# An antibody against an acidic face of acyl carrier protein

This site on an Actinomycetes acyl carrier protein mixes exposed hydrophobic side chains with many carboxylates, mostly on helices. A binder has to cover the former while compensating the latter for any water it displaces. Every structure and binding outcome here was computed, not measured.

Target sequence: MAHMTVDDVRRILVECAGVDDSIDITGDISDRPFDELGYDSLALMESAAQIKQEFGVVVPDDELVEVETPRALIDLVNGLVTEAAAA

Starting antibody Fv: VH: QVQLVQSGAEVKKPGASVKVSCKASGYIFTVLSLHWVRQAPGQGLEWMGRIRPSDGKTKYAPRLQDRVTMTRDTSTSTVYMELSSLRSEDTAVYYCARLLSGDESGLAVWGQGTTVTVSS VL: DVVMTQSPLSLPVTLGQPASISCKSSQSVYLGNGITFLNWFQQRPGQSPRRLIYKGSNRASGVPDRFSGSGSGTDFTLKISRVEAEDVGVYYCMQSLQSPKTFGQGTRLEIK

The two are predicted to dock like this:
């Protein structure tokens, strides 16, 4: 199973929740808070189904609501992928 | 089995600090947040904060944020909660817990609790 | 802080009869079209709490069918259809949407 990258985060959020044209989300956004990128907790929740489809993991909603940056999301998803492989 | 095993009971004087440990086993430690909840004698549950083991990031209850510190050691799969400037009202059982919503419901686990008594 | 208010705080019940516990939040704990961040915990005498209900109405693994959760927005209910002796304990609701996470005061269920 592939690991999530920052490019995956950008693509999934744009596909699932859209993009605000006035906000620059190009480049390395790993440490930029989601709210500065124009995404709230609902946008992250709407992305969960796509994450399950692409990476094969279910992200717990209580963890996902607390994720603040793309890096935190990447760490959470990739941790779950690693845990699933070890099982 | 997923288990959270806490350090033993502590007796402290006012003004001291206490550090309670919580060792996780039976799963890969780094992914899911661990929470601390305390319960004073005869009282209800009070959420103290949580730590995300992967990056060590914390959130604390505002009432306690000046006195509580949570840390983790990934090499031993252990989280720690330290509460400073202890007062008699800090006498409580302290629980670590994984508080998960979702169909991974077998992962919602509480430690056995650690009694901390603060008396002069 | 989201204040969680339970009623009643003391609930004596006859064995085999139903029980109902109310929990009201000072703010909505619902996010979007589908996720309610409302949990119910049971604490039996001398034990750590355990989760009964998550997301408002879902029973945790191993929880008997006699427990059910319902409600939405700010008003939630835990029901026990037929109280058994093992149900003695204190029941807490908890919201997990906002930080700090907050519990209700607890409802003590006793057999009369």
């Amino acid at each position: 199973m592939a690991h999530m990258t920052v490019d995956d985060v950008r693509r999934i959020l744009v596909e699932c929740a859209g993009v605000d044209d006035s906000i620059d989300i190009t480049g390395d956004i790993s440490d930029r808070p989601f709210d500065e990128l124009g995404y709230d907790s609902l946008a992250l929740m709407e992305s969960a189904a796509q994450i399950k489809q692409e990476f094969g993991v279910v992200v717990p909603d209580d963890e996902l609501v607390e994720v603040e940056t793309p890096r935190a999301l990447i760490d959470l998803v990739n941790g779950l992928v690693t845990e699933a492989a070890a099982a | 089995q997923v288990q959270l095993v806490q350090s033993g009971a502590e007796v402290k004087k006012p003004g001291a600090s206490v550090k309670v440990s919580c060792k996780a086993s039976g799963y890969i430690f780094t992914v899911l947040s661990l929470h601390w909840v305390r319960q004073a004698p005869g009282q209800g549950l009070e959420w103290m904060g949580r730590i995300r083991p992967s990056d060590g990031k914390t959130k604390y209850a505002p009432r306690l944020q000046d006195r509580v510190t949570m840390t983790r050691d990934t090499s031993t799969s252990t989280v720690y909660m330290e509460l400073s400037s202890l007062r008699s009202e800090d006498t409580a059982v302290y629980y670590c817990a994984r508080l998960l919503s979702g169909d991974e419901s077998g992962l919602a686990v509480w430690g056995q609790g650690t009694t901390v008594t603060v008396s002069s | 802080d989201v204040v969680m208010t339970q009623s009643p705080l003391s609930l004596p019940v006859t064995l085999g009869q139903p029980a109902s516990i109310s929990c009201k939040s000072s703010q909505s704990v619902y996010l979007g079209n589908g996720i309610t961040f409302l949990n119910w915990f049971q604490q039996r005498p001398g034990q750590s709490p355990r989760r009964l209900i998550y997301k408002g109405s879902n029973r945790a693994s191993g929880v008997p069918d006699r427990f059910s959760g319902s409600g939405s927005g700010t008003d939630f209910t835990l029901k026990i259809s037929r109280v058994e002796a093992e149900d003695v304990g204190v029941y807490y609701c908890m919201q997990s949407l906002q930080s700090p996470k907050t519990f209700g005061q607890g409802t003590r269920l006793e057999i009369k």

Numbering is sequential along each chain. Substitutions always belong to the antibody, and other residues without a chain label are the target's. Each mutant was compared with the parent, the best design up to that point.

## Light-chain loops and the central carboxylates

Light-chain L31Y replaced a CDR-L1 leucine resting against S41 and M45. The predicted consequence for complex formation was a loss. The tyrosine kept both contacts, reached L42 and hydrogen-bonded to its backbone, so the contacts alone did not explain the result.

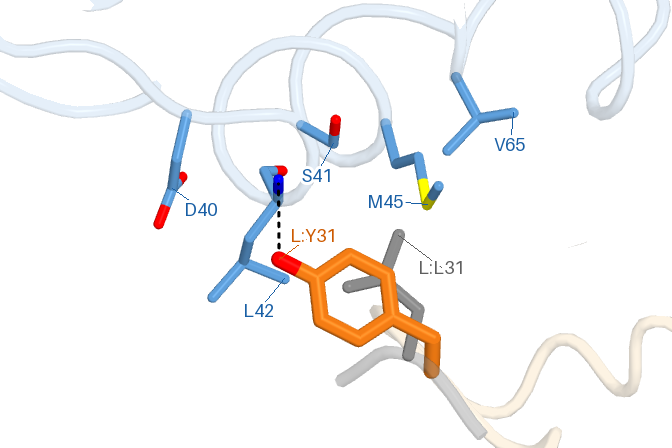
Light-chain L31Y near S41, L42 and M45, with the old side chain gray, the new one orange and target residues blue. Here and below, any dashes link polar atoms that lie close in one sampled model; the discussion ignores those that don't recur across predictions.

Heavy-chain S33D/S101M changed serines that hydrogen-bonded to E63 and D62, respectively. According to the prediction, this mutant bound worse than the parent. Both backbone bonds survived, but the side-chain bonds went, and the aspartate sat close to E63. Lost hydroxyls and charge repulsion were both plausible causes.

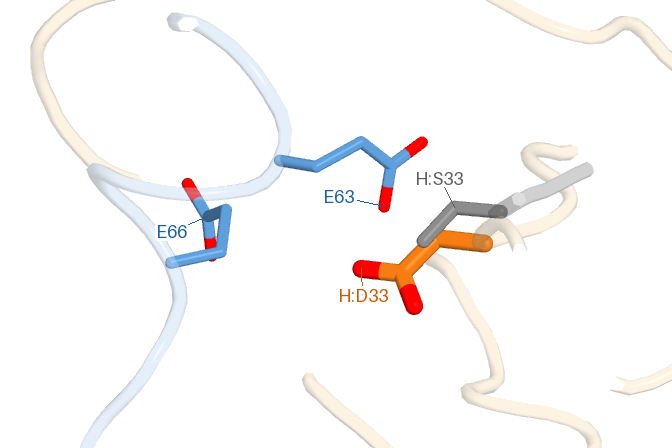
Heavy-chain S33D with target E63 and E66.

Light-chain K55Q altered a CDR-L2 lysine that lay against D61 and formed a salt bridge with it. The computed verdict was an equivalent binder, and the parent was retained. Glutamine hydrogen-bonded to D61 and heavy-chain E104 gained a salt bridge to target K52, which together may have compensated.

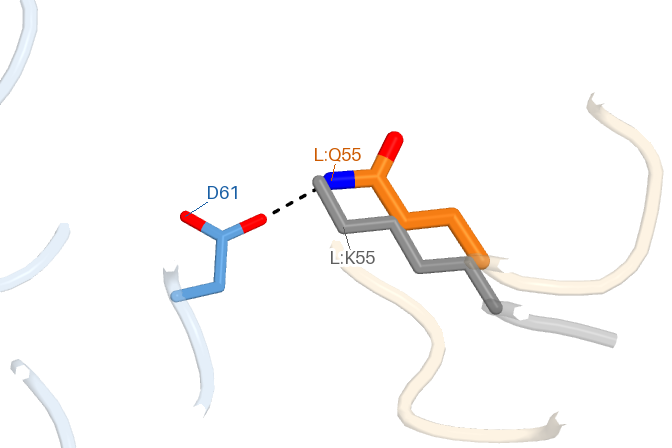
Light-chain K55Q beside target D61.

Heavy-chain R50K came with light-chain I35F. The arginine had paired with E66, and the isoleucine had touched M45 and D61. The modelled effect on binding was a loss. Lysine preserved the salt bridge and phenylalanine added L42, leaving no obvious culprit.

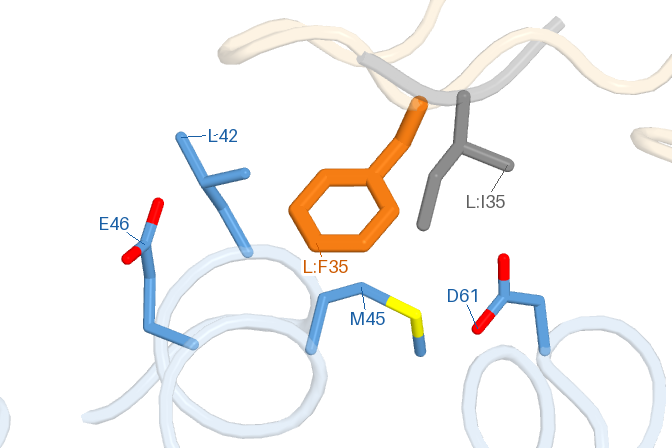
Light-chain I35F among target L42, M45, E46 and D61.

Heavy-chain S54N/L99T was combined with light-chain I35Y. The serine had no stable partner, the leucine grazed D62, and the isoleucine met M45 and D61. This mutant was predicted to bind better and became the parent. Tyrosine lay across L42, M45 and E46, hydrogen-bonding to E46, while threonine settled against P60 and asparagine brushed D75. Better coverage of the helix around M45 may have helped, though no substitution could be credited alone.

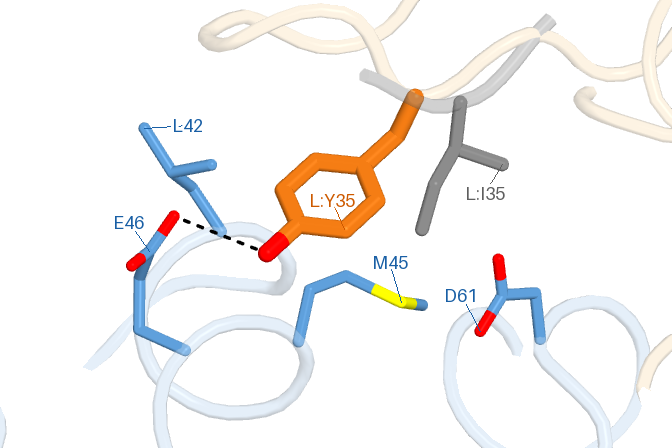
Light-chain I35Y among target L42, M45, E46 and D61.

## The surface around M45 and D61

Heavy-chain L32V with light-chain Y35H changed a leucine touching P60, E63 and L80, and the tyrosine covering L42, M45 and E46. The prediction was an impaired binder. Valine retained only E63, and histidine gave up L42 and E46 while hydrogen-bonding to D61. Both smaller residues probably buried less hydrophobic surface.

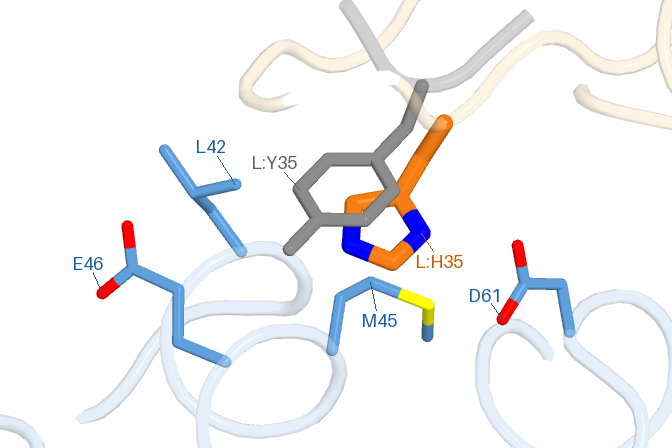
Light-chain Y35H with target L42, M45, E46 and D61.

Heavy-chain F29R with light-chain F37N replaced two phenylalanines, the first skimming E83 and the second contacting M45, D61 and V65. Predicted complex formation was about the same, so the parent stayed. Both new residues made only glancing contacts. A new salt bridge from heavy-chain R52 to E66 may have helped offset the lost packing.

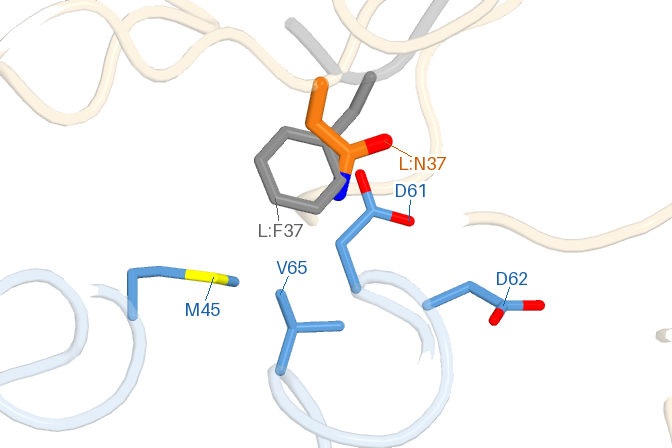
Light-chain F37N facing target M45, D61, D62 and V65.

Heavy-chain T99M accompanied light-chain N33L/F37Y. Threonine had touched P60, asparagine had hydrogen-bonded to E46, and phenylalanine had met M45, D61 and V65. In the prediction, the mutant bound worse than the parent. Methionine and the new tyrosine reached D62, and leucine covered L42 and E46. Light-chain Y35 lost its hold on those last two residues, suggesting that neighbours in the loop competed for one surface.

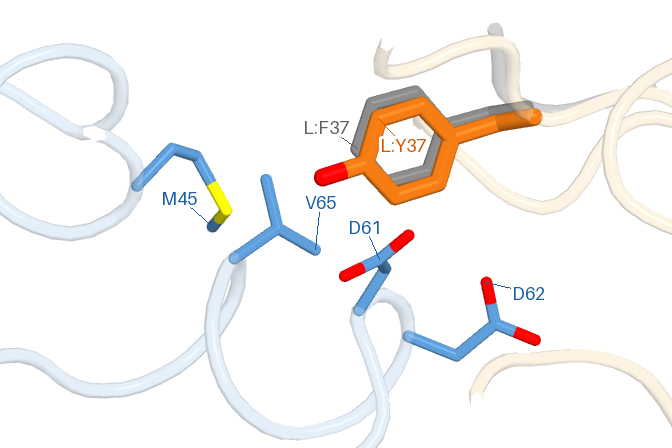
Light-chain F37Y facing target M45, D61, D62 and V65.

## E66 and the S41 edge

Heavy-chain R50E/G102A with light-chain L97T changed the arginine paired with E66 and residues that grazed V58 and V65, respectively. The computed verdict was a severely impaired binder. Glutamate now faced E66, and the other two positions had no lasting contact. Turning an ion pair into a repulsion was the likeliest cause, although it was not tested alone.

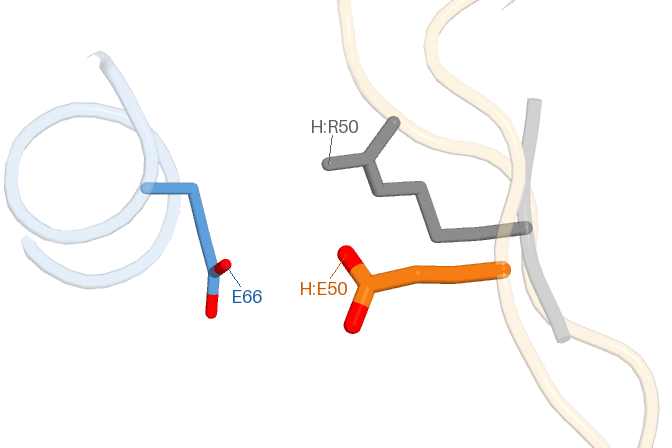
Heavy-chain R50E opposite target E66.

Light-chain L31H replaced the leucine that, in this parent, leaned on S41 and L42. The expected consequence for binding was a loss. Histidine hydrogen-bonded to S41 and the L42 backbone and touched M45, but light-chain Y35 let go of E46. As with tyrosine here, extra hydrogen bonds did not pay, perhaps because a polar ring fitted less well than leucine.

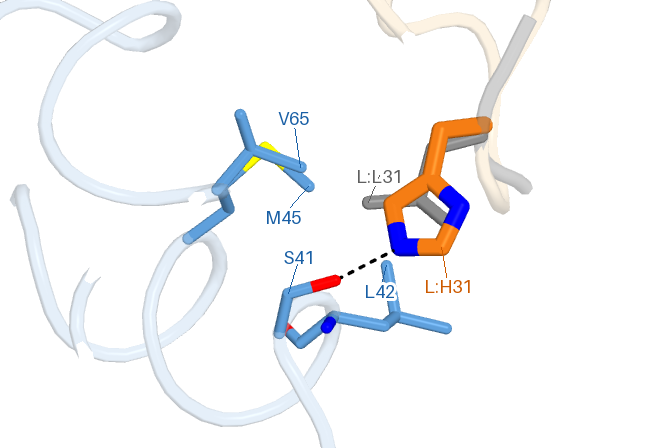
Light-chain L31H near target S41, L42 and M45.

## CDR-H3 beside D61 and D62

Heavy-chain D55E/S101H/E104R altered an aspartate without a regular partner, a serine now hydrogen-bonded to E83, and a glutamate whose backbone bonded to that of D61. The mutant was predicted to bind far worse than the parent. It could not be placed reliably on the target, so crowding by the larger CDR-H3 side chains remained only a guess.

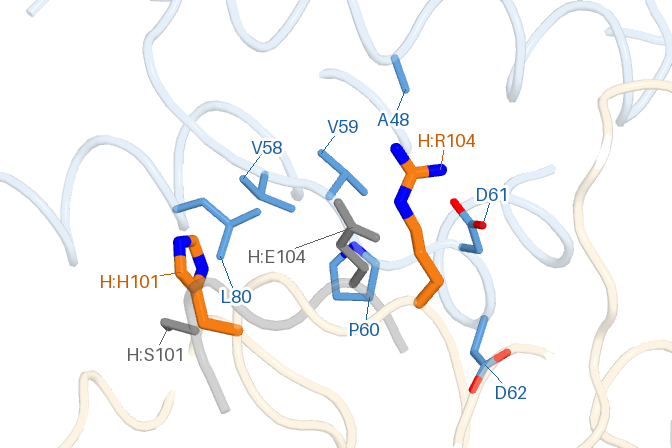
Heavy-chain S101H and E104R laid onto the parent's pose, near target V58, P60, D61 and D62.

Heavy-chain S105Y with light-chain F37L replaced a serine hydrogen-bonded to D62 and the ring against M45, D61 and V65. The modelled result was a poorer binder. Tyrosine only skimmed P60, D61 and D62, leucine kept just D61, and light-chain S96 lost its bond to D62. Since an earlier mutant had tolerated losing the ring, disrupted bonding around D62 seemed the likelier explanation.

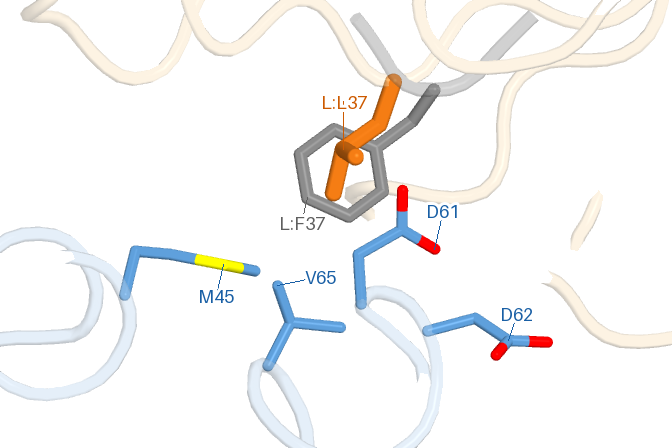
Light-chain F37L with target M45, D61, D62 and V65.

## CDR-H2 and the surrounding loops

Heavy-chain N54S restored the starting serine where asparagine had brushed D75. The predicted effect on complex formation was a gain, making this the parent. Serine sat more closely against D75, and heavy-chain R52 reached L76. The smaller residue probably let the loop settle, outweighing the loss of light-chain hydrogen bonds to E46.

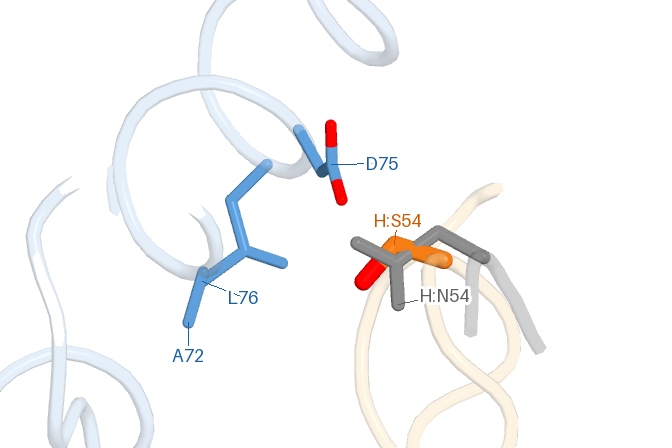
Heavy-chain N54S beside target A72, D75 and L76.

Heavy-chain R50G with light-chain Y35G removed the side chains that paired with E66 and covered L42 and M45. According to the prediction, binding was worse than the parent's. Neither glycine held a contact, so the cost could have come from the salt bridge, the aromatic packing or added flexibility.

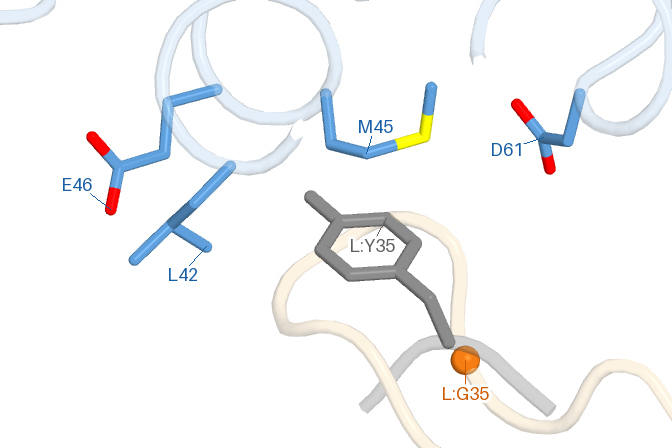
Light-chain Y35G with target L42, M45, E46 and D61.

Heavy-chain E104W changed the residue bonded backbone to backbone with D61. The computed verdict was an impaired binder. Tryptophan kept that bond and added contact with V58, while heavy-chain Y27 lost A87. These contacts offered no clear explanation.

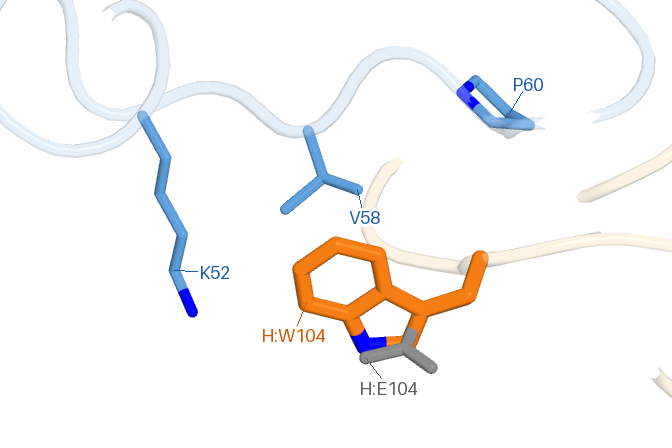
Heavy-chain E104W near target K52, V58 and P60.

Heavy-chain L32G/R52K/T99S changed the leucine on P60, E63 and L80, the arginine engaging E68, L76 and the E66 backbone, and the threonine on P60. The predicted consequence was a large loss of binding. Glycine hardly reached the target, lysine kept only the backbone bond, and serine moved to E63. Uncovering hydrophobic surface and breaking the E68 salt bridge probably both contributed.

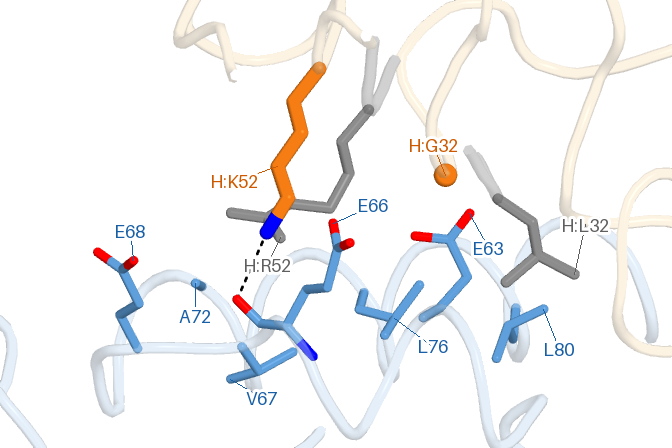
Heavy-chain R52K and L32G with target E63, E66, E68, L76 and L80.

Heavy-chain P53V with light-chain N33D changed two residues lacking stable target contacts in this parent. The mutant was predicted to bind better and was carried forward. Neither new side chain engaged the target, although heavy-chain S54 gained L76 and heavy-chain D55 approached the like-charged D75. The contacts did not settle the cause, but an indirect adjustment of CDR-H2 was possible.

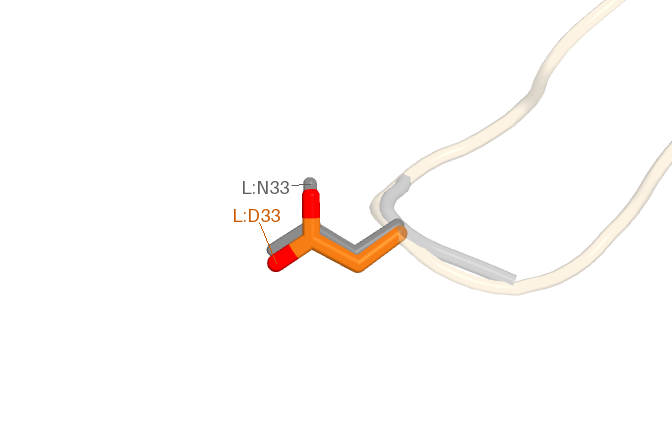
Light-chain N33D, with no target residue near enough to be drawn.

## What this surface asks of a binder

The best design overall: VH: QVQLVQSGAEVKKPGASVKVSCKASGYIFTVLSLHWVRQAPGQGLEWMGRIRVSDGKTKYAPRLQDRVTMTRDTSTSTVYMELSSLRSEDTAVYYCARTLSGDESGLAVWGQGTTVTVSS VL: DVVMTQSPLSLPVTLGQPASISCKSSQSVYLGDGYTFLNWFQQRPGQSPRRLIYKGSNRASGVPDRFSGSGSGTDFTLKISRVEAEDVGVYYCMQSLQSPKTFGQGTRLEIK

It carried heavy-chain P53V/L99T and light-chain N33D/I35Y, had a confidently modelled interface, and was predicted to bind far better than the start.

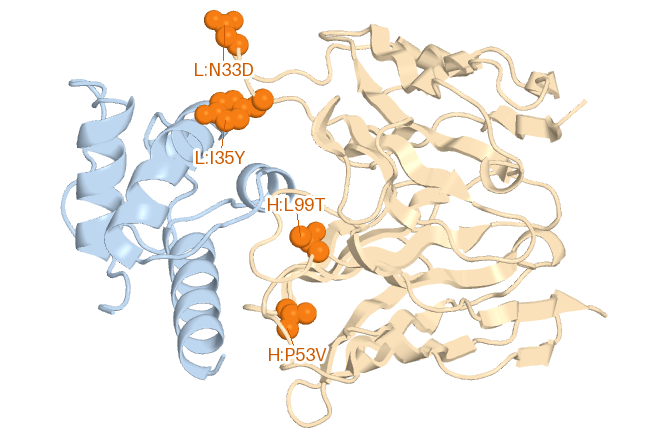
The whole final complex, with the target pale blue, the binder pale orange and side chains differing from the start as orange spheres.

The predictions favor cations and hydrogen-bond donors facing the carboxylates. Heavy-chain R50 and K59 and light-chain K101 met E66, and heavy-chain R52 met E68. Small hydroxyl residues served the others: heavy-chain S33 at E63, heavy-chain T30 at E83, and heavy-chain S105 and light-chain S96 at D62. Opposite D61, light-chain position 55 accepted lysine or glutamine.

For packing, they favor light-chain L31 and Y35 over the helix bearing L42 and M45, heavy-chain L32 and T99 around P60, and serine over asparagine at heavy-chain position 54. They disfavor polar rings at light-chain position 31, tryptophan at heavy-chain position 104, acids directly facing E63 or E66, and trimming heavy-chain L32 or light-chain Y35. Many of these preferences rest on combined substitutions, and added contacts alone did not ensure better predicted binding.